An antibody Fv against a reptile interleukin-8-like chemokine domain

The starting design is an antibody Fv that sits across a loop and a neighbouring helix of a chemokine interleukin-8-like domain-containing protein from Sauria. All structures and effects described here come from computational prediction, and none has been confirmed by experiment.

Target: MDGKSVAVALFLYLVLMVGSEGKALVKTEGKGFQCLCITTHSKFIPPKAIQNVKLSQRGPRCKNVEIIATLKGGRQVCLEPTAPWVRLTVKAILAR

Starting design: VH: QVQLQQSRAELARPGASVKMSCKASGYSLTDYITQWVKQRPGQALEWIGYIDLEFDMKKNNQKFKDKATLTADKSSSTAYMQLSSLTSDDSAVYYCARFGSDMEYWGQGTTLTVSS VL: DIVLTQSPAILSVTPGDSVSLSCRASQSVYLFLHWYQQRSHESPRLLITYAKILASGIPSRFSGNGSGTDFTLNINSVETEDFGMYFCQQILDETSTFGGGTKLEIK

In silico complex, binder last:
Amino acid sequence: MDGKSVAVALFLYLVLMVGSEGKALVKTEGKGFQCLCITTHSKFIPPKAIQNVKLSQRGPRCKNVEIIATLKGGRQVCLEPTAPWVRLTVKAILAR
Amino acid sequence: QVQLQQSRAELARPGASVKMSCKASGYSLTDYITQWVKQRPGQALEWIGYIDLEFDMKKNNQKFKDKATLTADKSSSTAYMQLSSLTSDDSAVYYCARFGSDMEYWGQGTTLTVSS
Amino acid sequence: DIVLTQSPAILSVTPGDSVSLSCRASQSVYLFLHWYQQRSHESPRLLITYAKILASGIPSRFSGNGSGTDFTLNINSVETEDFGMYFCQQILDETSTFGGGTKLEIK
Repeated sequence: MDGKSVAVALFLYLVLMVGSEGKALVKTEGKGFQCLCITTHSKFIPPKAIQNVKLSQRGPRCKNVEIIATLKGGRQVCLEPTAPWVRLTVKAILAR
Repeated sequence: QVQLQQSRAELARPGASVKMSCKASGYSLTDYITQWVKQRPGQALEWIGYIDLEFDMKKNNQKFKDKATLTADKSSSTAYMQLSSLTSDDSAVYYCARFGSDMEYWGQGTTLTVSS
Repeated sequence: DIVLTQSPAILSVTPGDSVSLSCRASQSVYLFLHWYQQRSHESPRLLITYAKILASGIPSRFSGNGSGTDFTLNINSVETEDFGMYFCQQILDETSTFGGGTKLEIK
């Protein structure tokens, strides 16, 4: 195994171990999550292109807050809760 | 590293069409909205429209509905804007911009001159 | 379309002055408003996101306030590099719009 292959493998291992929630995810990866979202999107979507949002709180079946947007046309997208535009969009839609 | 390189200045006659390019590097064109903006000399920014390749969404300002056509080519990482039926009112600088984060990137602008 | 009205159209100041630029929307845009700077012969530069959040790399003398229909861009102690045009943009609607701009010029 050459030095570049070892460095890449070590980097990937360290990223998995050092991530803020990586150790928790590693310990729970063997358990079935019942979260609807596998990945989240941080890309901005104009709020008026979003038909509605559905919030799911942390609970026994999913340890994550989930924000699921339905776009015009019916497509559903999981939104990244930490993105500033997402938080503002949820607030704006709830105020309607 | 993130860069939007726009095509060179265009000189066109009334009634013609031009197609401008906006080549994105340092990111995937599908990961961000690309917007297009017009600015005539000494005047305000005018929003033309946007394209979102991930969700197959796009929208033009009604003013540009029949004037501007927005497209993109994922394989070349290039967004395009075609302007048709050119008049002297289309003489302006045109910008593309990566939109939707706290760090936007703008192209350098393409100057279009429409002269008889 | 949501109309953004910027005032004043021209603001003449001496370096070191503190200034406020206004942007008013024809209907509520909540916090979905950005501010841009454009120096002569340059592309626009993002200053403020979502009415109040300083964009990356922007000096802290810039700040934004407001929500709904009334928004203000503040520049504390104007520097010579700050002269140019300032635009607001609403990003609530799919059809985005810009304000008419405020020219900040040296007195």

Numbering is sequential along each chain. Target Phe44 lies among heavy-chain Ile33 and Phe99 and light-chain Phe32, Tyr50 and Ile91. Heavy-chain Asp52 and Glu54 form salt bridges with target Lys43, while heavy-chain Phe55 rests against target Ile45, Leu71, Arg75 and Val77. The light chain covers the target helix bearing Trp85 and Leu88, and its CDR-L3 reaches target Pro47, Lys48, Ala49 and Lys72. Each variant is made from, and compared with, the best design so far, called the working design.

Heavy-chain Phe99→Trp/light-chain Tyr30→Pro ranks about level with the starting design. The larger CDR-H3 ring keeps target Phe44 and also reaches Pro46, while the CDR-L1 proline gives up target Ala92. The two changes may offset each other, or both may matter little.

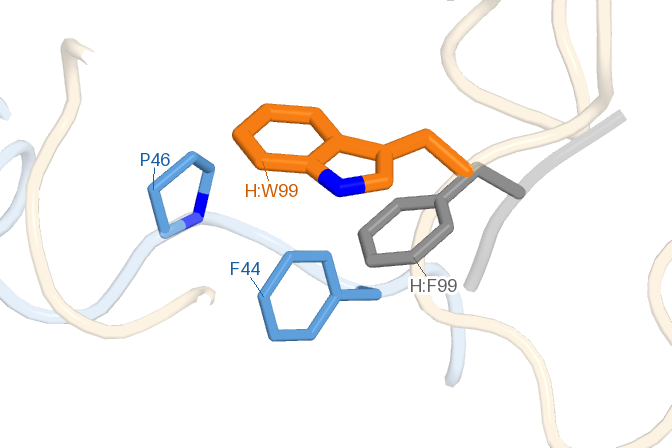
Heavy-chain Phe99→Trp beside target Phe44 and Pro46, with the old side chain gray, the new one orange and target residues blue. The close-ups each come from a single predicted structure, whose polar contacts are dashed; only those that persist from model to model count as bonds in the text.

Heavy-chain Gly100→Ile is expected to hurt badly. The CDR-H3 glycine only grazes target Phe44, whereas isoleucine makes a backbone hydrogen bond with it and touches target Lys43. However, heavy-chain Tyr50 loses target Pro46, suggesting that the branched side chain fits only by shifting the binder.

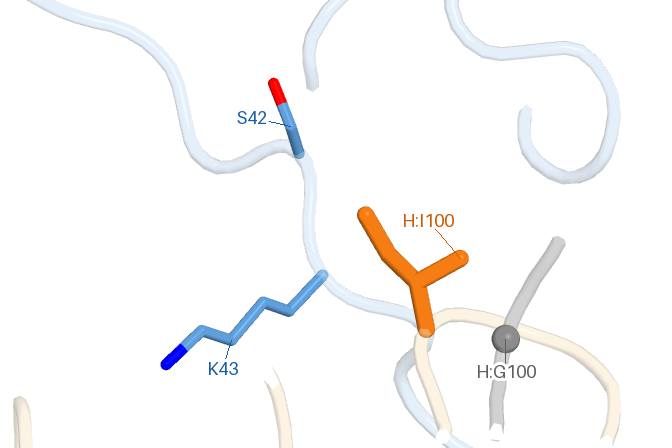
Heavy-chain Gly100→Ile near target Ser42 and Lys43, with the old binder laid onto the new pose.

Heavy-chain Gly100→Pro/light-chain Tyr50→Pro ranks far worse, and the complex can no longer be modelled reliably. The mutations remove a CDR-L2 ring lying against target Phe44, Trp85 and Leu88 and constrain the backbone of two loops. Either could be responsible.

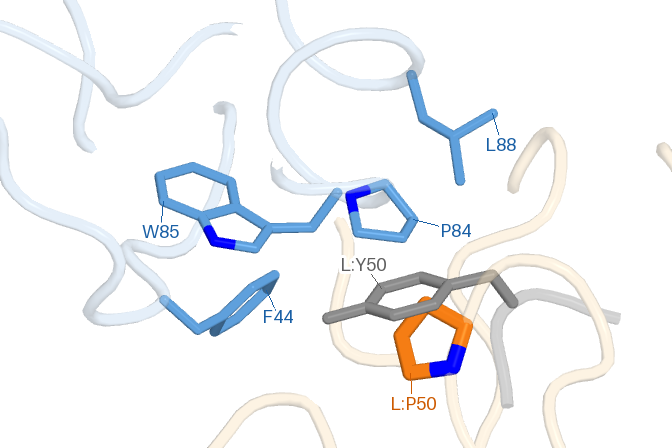
Light-chain Tyr50→Pro with target Phe44, Pro84, Trp85 and Leu88.

Light-chain Phe32→Ile is expected to reduce affinity sharply, and the binder's placement becomes uncertain. This CDR-L1 phenylalanine spans target Phe44, Pro47, Leu88 and Thr89, linking loop to helix. Isoleucine is also hydrophobic, but probably lacks the reach and flat face needed to cover both.

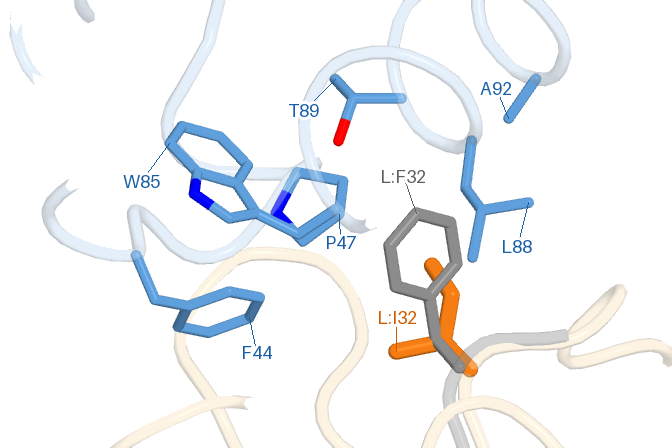
Light-chain Phe32→Ile, laid onto the earlier pose, with target Phe44, Pro47, Trp85, Leu88, Thr89 and Ala92.

Light-chain Leu92→Tyr is expected to enhance affinity and becomes the working design. Like leucine, the tyrosine lies against target Pro47 and Lys48 and hydrogen-bonds to Lys48 through the backbone. Neighbouring light-chain Asp93 now forms a salt bridge with that lysine, so the ring may settle CDR-L3 in a better position. Farther away, heavy-chain Phe55 exchanges target Leu71 for His41, and heavy-chain Ile33 loses target Phe44.

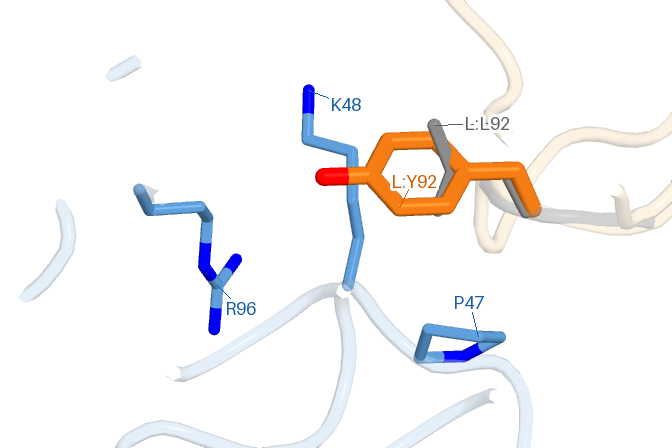
Light-chain Leu92→Tyr near target Pro47, Lys48 and Arg96, with the old binder laid onto the new pose.

Heavy-chain Phe99→Val/light-chain Phe32→Gly ranks far below this working design and yields no dependable binding arrangement. Both mutations take an aromatic ring away from target Phe44, plausibly leaving it poorly enclosed, although their shares cannot be separated.

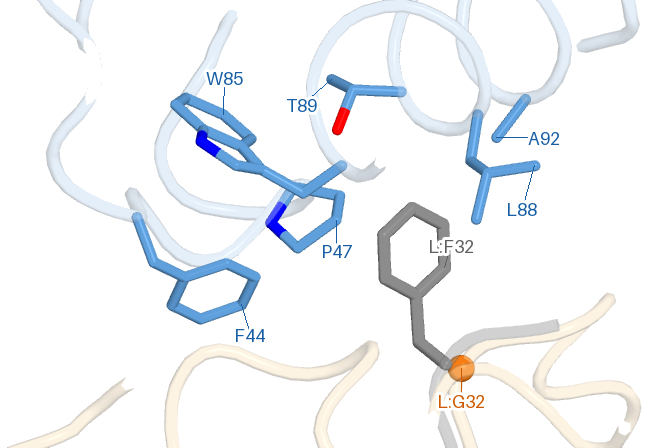
Light-chain Phe32→Gly, laid onto the earlier pose, with target Phe44, Pro47, Trp85, Leu88, Thr89 and Ala92.

Light-chain Phe32→Tyr/Tyr92→Leu is expected to hurt severely, with no trustworthy model of the complex. Restoring leucine makes this the starting design plus one hydroxyl on light-chain residue 32. Since the starting design has a defined interface, that hydroxyl is the likely problem, perhaps finding neither room nor a polar partner between the target's loop and helix.

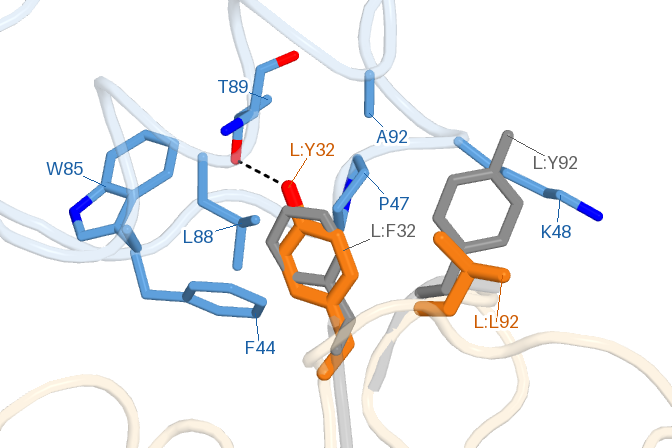
Light-chain Phe32→Tyr/Tyr92→Leu with target Phe44, Pro47, Lys48, Trp85, Leu88, Thr89 and Ala92.

Light-chain Phe32→Ile/Tyr92→Pro ranks much worse, and its position on the target is unresolved. The isoleucine is already damaging alone, so little can be concluded about the proline, which lacks a backbone NH and might disturb the pairing with target Lys48.

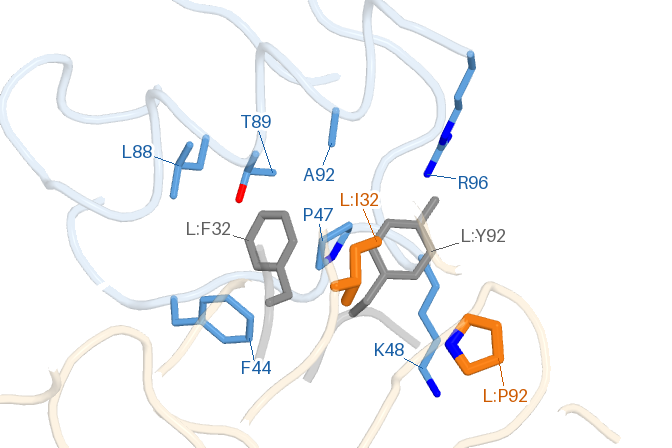
Light-chain Phe32→Ile/Tyr92→Pro with target Phe44, Pro47, Lys48, Leu88, Thr89, Ala92 and Arg96.

Light-chain Ile91→Val leaves predicted affinity essentially unchanged and is not adopted. Both CDR-L3 side chains touch target Phe44, so the extra carbon of isoleucine appears dispensable.

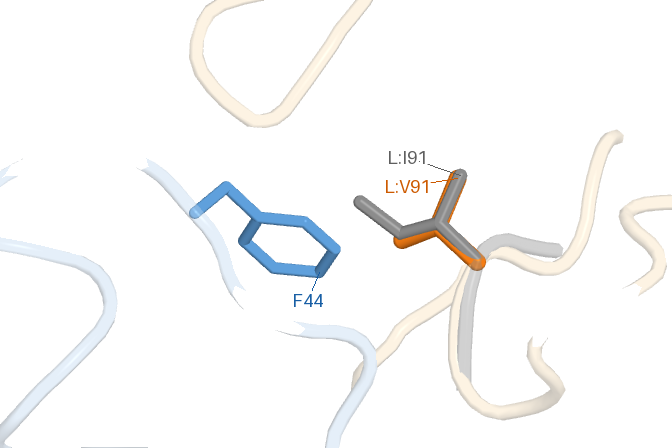
Light-chain Ile91→Val beside target Phe44.

Heavy-chain Phe99→Tyr/light-chain Tyr30→Gly is expected to reduce affinity. The new tyrosine still meets target Phe44, but the glycine leaves target Ala92, and heavy-chain Phe55 loses target Lys43. The Ala92 contact also disappears in the first variant without a net penalty, so the added hydroxyl or a more flexible CDR-L1 may matter more.

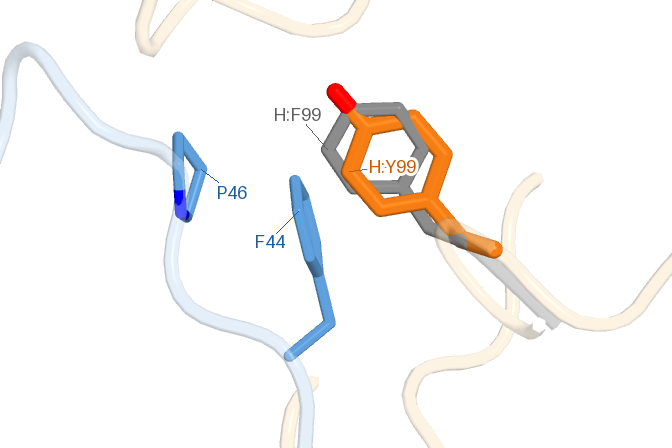
Heavy-chain Phe99→Tyr with target Phe44 and Pro46.

Heavy-chain Gly100→Asn/light-chain Phe32→Leu is expected to weaken binding greatly, and the prediction does not settle on a clear interface. Leucine removes the ring spanning the target's loop and helix, while asparagine adds bulk beside target Phe44. Earlier single mutations make both positions suspect.

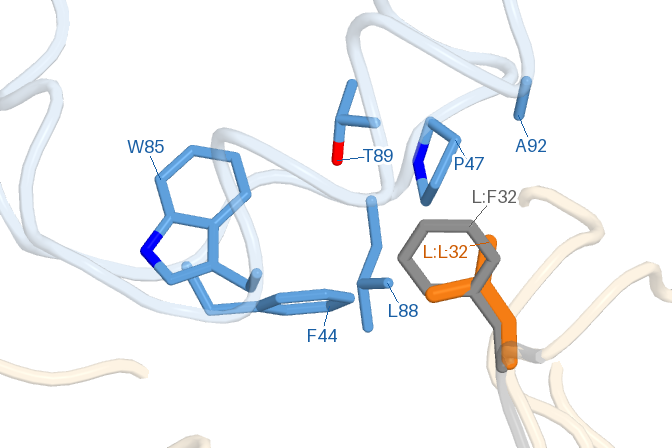
Light-chain Phe32→Leu, laid onto the earlier pose, with target Phe44, Pro47, Trp85, Leu88, Thr89 and Ala92.

Heavy-chain Phe99→Gln/light-chain Glu94→Phe ranks worse. Glutamine only brushes target Phe44, and the new phenylalanine trades target Ala49 and the Lys72 salt bridge for contact with Pro46. Heavy-chain Ser101 gains target Phe44 and Trp85, but CDR-H2 loses contacts with target His41 and Lys43. The new packing apparently cannot make up for these combined losses.

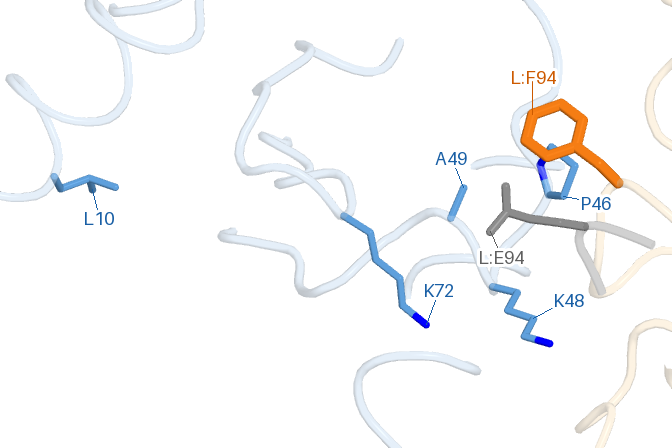
Light-chain Glu94→Phe with target Leu10, Pro46, Lys48, Ala49 and Lys72.

Light-chain Tyr92→Ile/Asp93→Ile is expected to hurt considerably, leaving the mode of binding in doubt. The pair removes both the ring against target Pro47 and the charge that meets target Lys48. Consecutive branched residues may also distort CDR-L3.

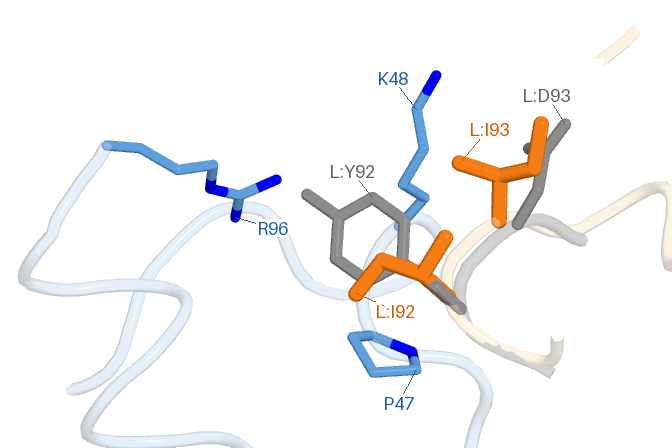
Light-chain Tyr92→Ile/Asp93→Ile, laid onto the earlier pose, with target Pro47, Lys48 and Arg96.

Light-chain Asp93→Tyr ranks below the working design. Tyrosine keeps contact with target Lys48 but cannot form the salt bridge, which suggests that charge serves better here than added surface.

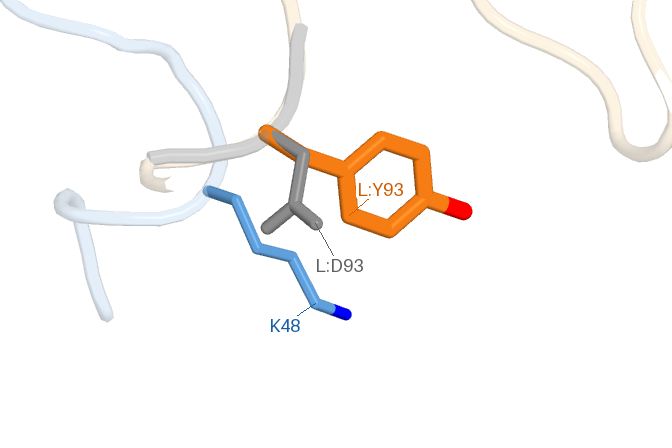
Light-chain Asp93→Tyr beside target Lys48.

Heavy-chain Asp52→Tyr/light-chain Leu31→Gly is expected to help and becomes the working design. The CDR-H2 tyrosine replaces a salt bridge to target Lys43 with hydrogen bonds to target His41 and the Phe44 backbone, while the glycine nearly withdraws from target Leu88. Heavy-chain Asp31 and Tyr32 now lie against target Lys43, and heavy-chain Ile33 regains target Phe44, although heavy-chain Thr30 and Glu54 lose hydrogen bonds. Closer seating of CDR-H1 may explain the gain, but neither mutation is tested alone.

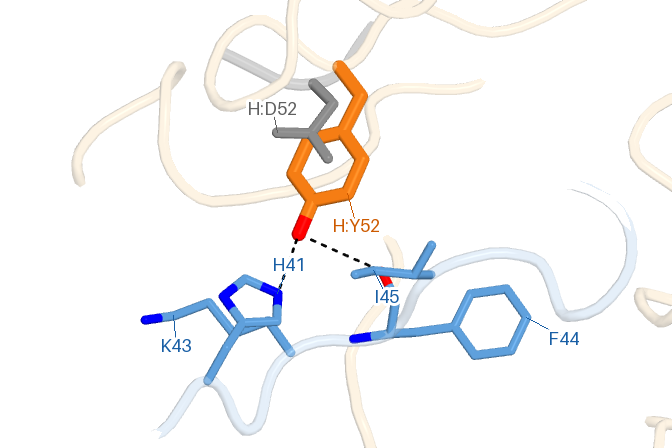
Heavy-chain Asp52→Tyr with target His41, Lys43, Phe44 and Ile45.

Heavy-chain Glu104→Gln/light-chain Ile91→Val ranks better and is carried forward. Neither glutamate nor glutamine makes lasting contact with the target, and valine keeps target Phe44. Heavy-chain Gly100 and Ser101 gain hydrogen bonds to the backbones of target Phe44 and Ser42, respectively, while heavy-chain Tyr52 loses its bond to target Phe44. Removing the charge may let CDR-H3 reposition. The valine is neutral alone in an earlier design, but could contribute in this one.

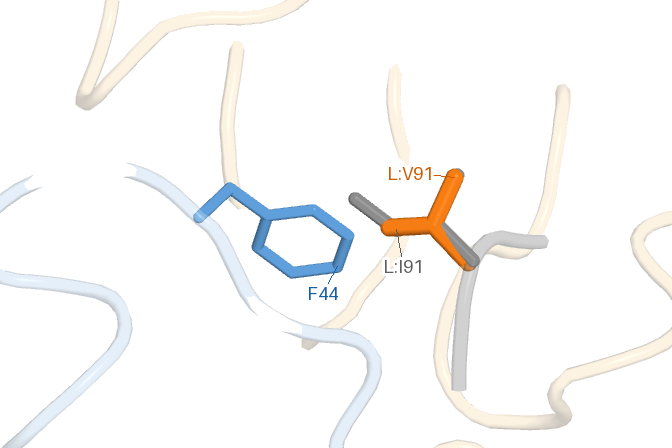
Light-chain Ile91→Val next to target Phe44.

The best design overall thus carries heavy-chain Asp52→Tyr/Glu104→Gln and light-chain Leu31→Gly/Ile91→Val/Leu92→Tyr. It ranks far better than the starting design, and its interface is predicted with confidence.

Final design: VH: QVQLQQSRAELARPGASVKMSCKASGYSLTDYITQWVKQRPGQALEWIGYIYLEFDMKKNNQKFKDKATLTADKSSSTAYMQLSSLTSDDSAVYYCARFGSDMQYWGQGTTLTVSS VL: DIVLTQSPAILSVTPGDSVSLSCRASQSVYGFLHWYQQRSHESPRLLITYAKILASGIPSRFSGNGSGTDFTLNINSVETEDFGMYFCQQVYDETSTFGGGTKLEIK

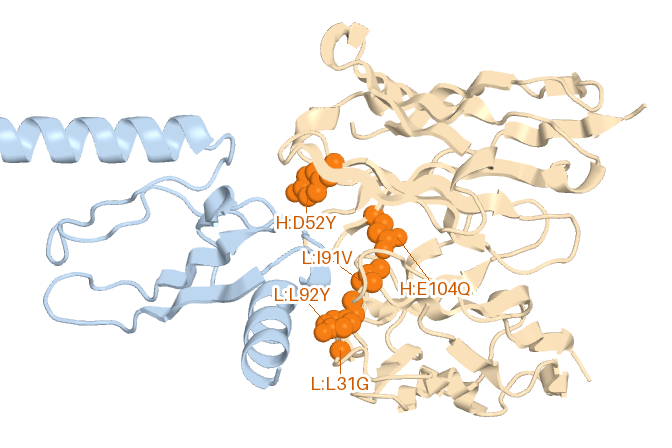
The final complex, with the target pale blue, the binder pale orange and side chains that differ from the start as orange spheres.

The predictions favor a binder that encloses target Phe44 and bridges to the helix at Trp85 and Leu88. Light-chain Phe32 is central, and every replacement tried, even tyrosine, occurs in a far worse variant. The enclosure is completed by aromatic rings at heavy-chain 99 and light-chain 50 and by isoleucine or valine at light-chain 91. Glycine is preferred at heavy-chain 100, where the backbone can approach the target loop.

Around this core, the predictions favor tyrosine at light-chain 92 against target Pro47 and Lys48. They also favor keeping light-chain Asp93, although its salt bridge is absent from the final model, and, less certainly, light-chain Glu94 opposite target Lys72. Heavy-chain Phe55 covers the target's strands, and the best design meets target His41 to Phe44 with packing and hydrogen bonds, without a salt bridge to Lys43. The changes to avoid are stripping rings from around target Phe44, adding bulk at heavy-chain 100 and replacing the acidic residues of CDR-L3 with hydrophobic ones.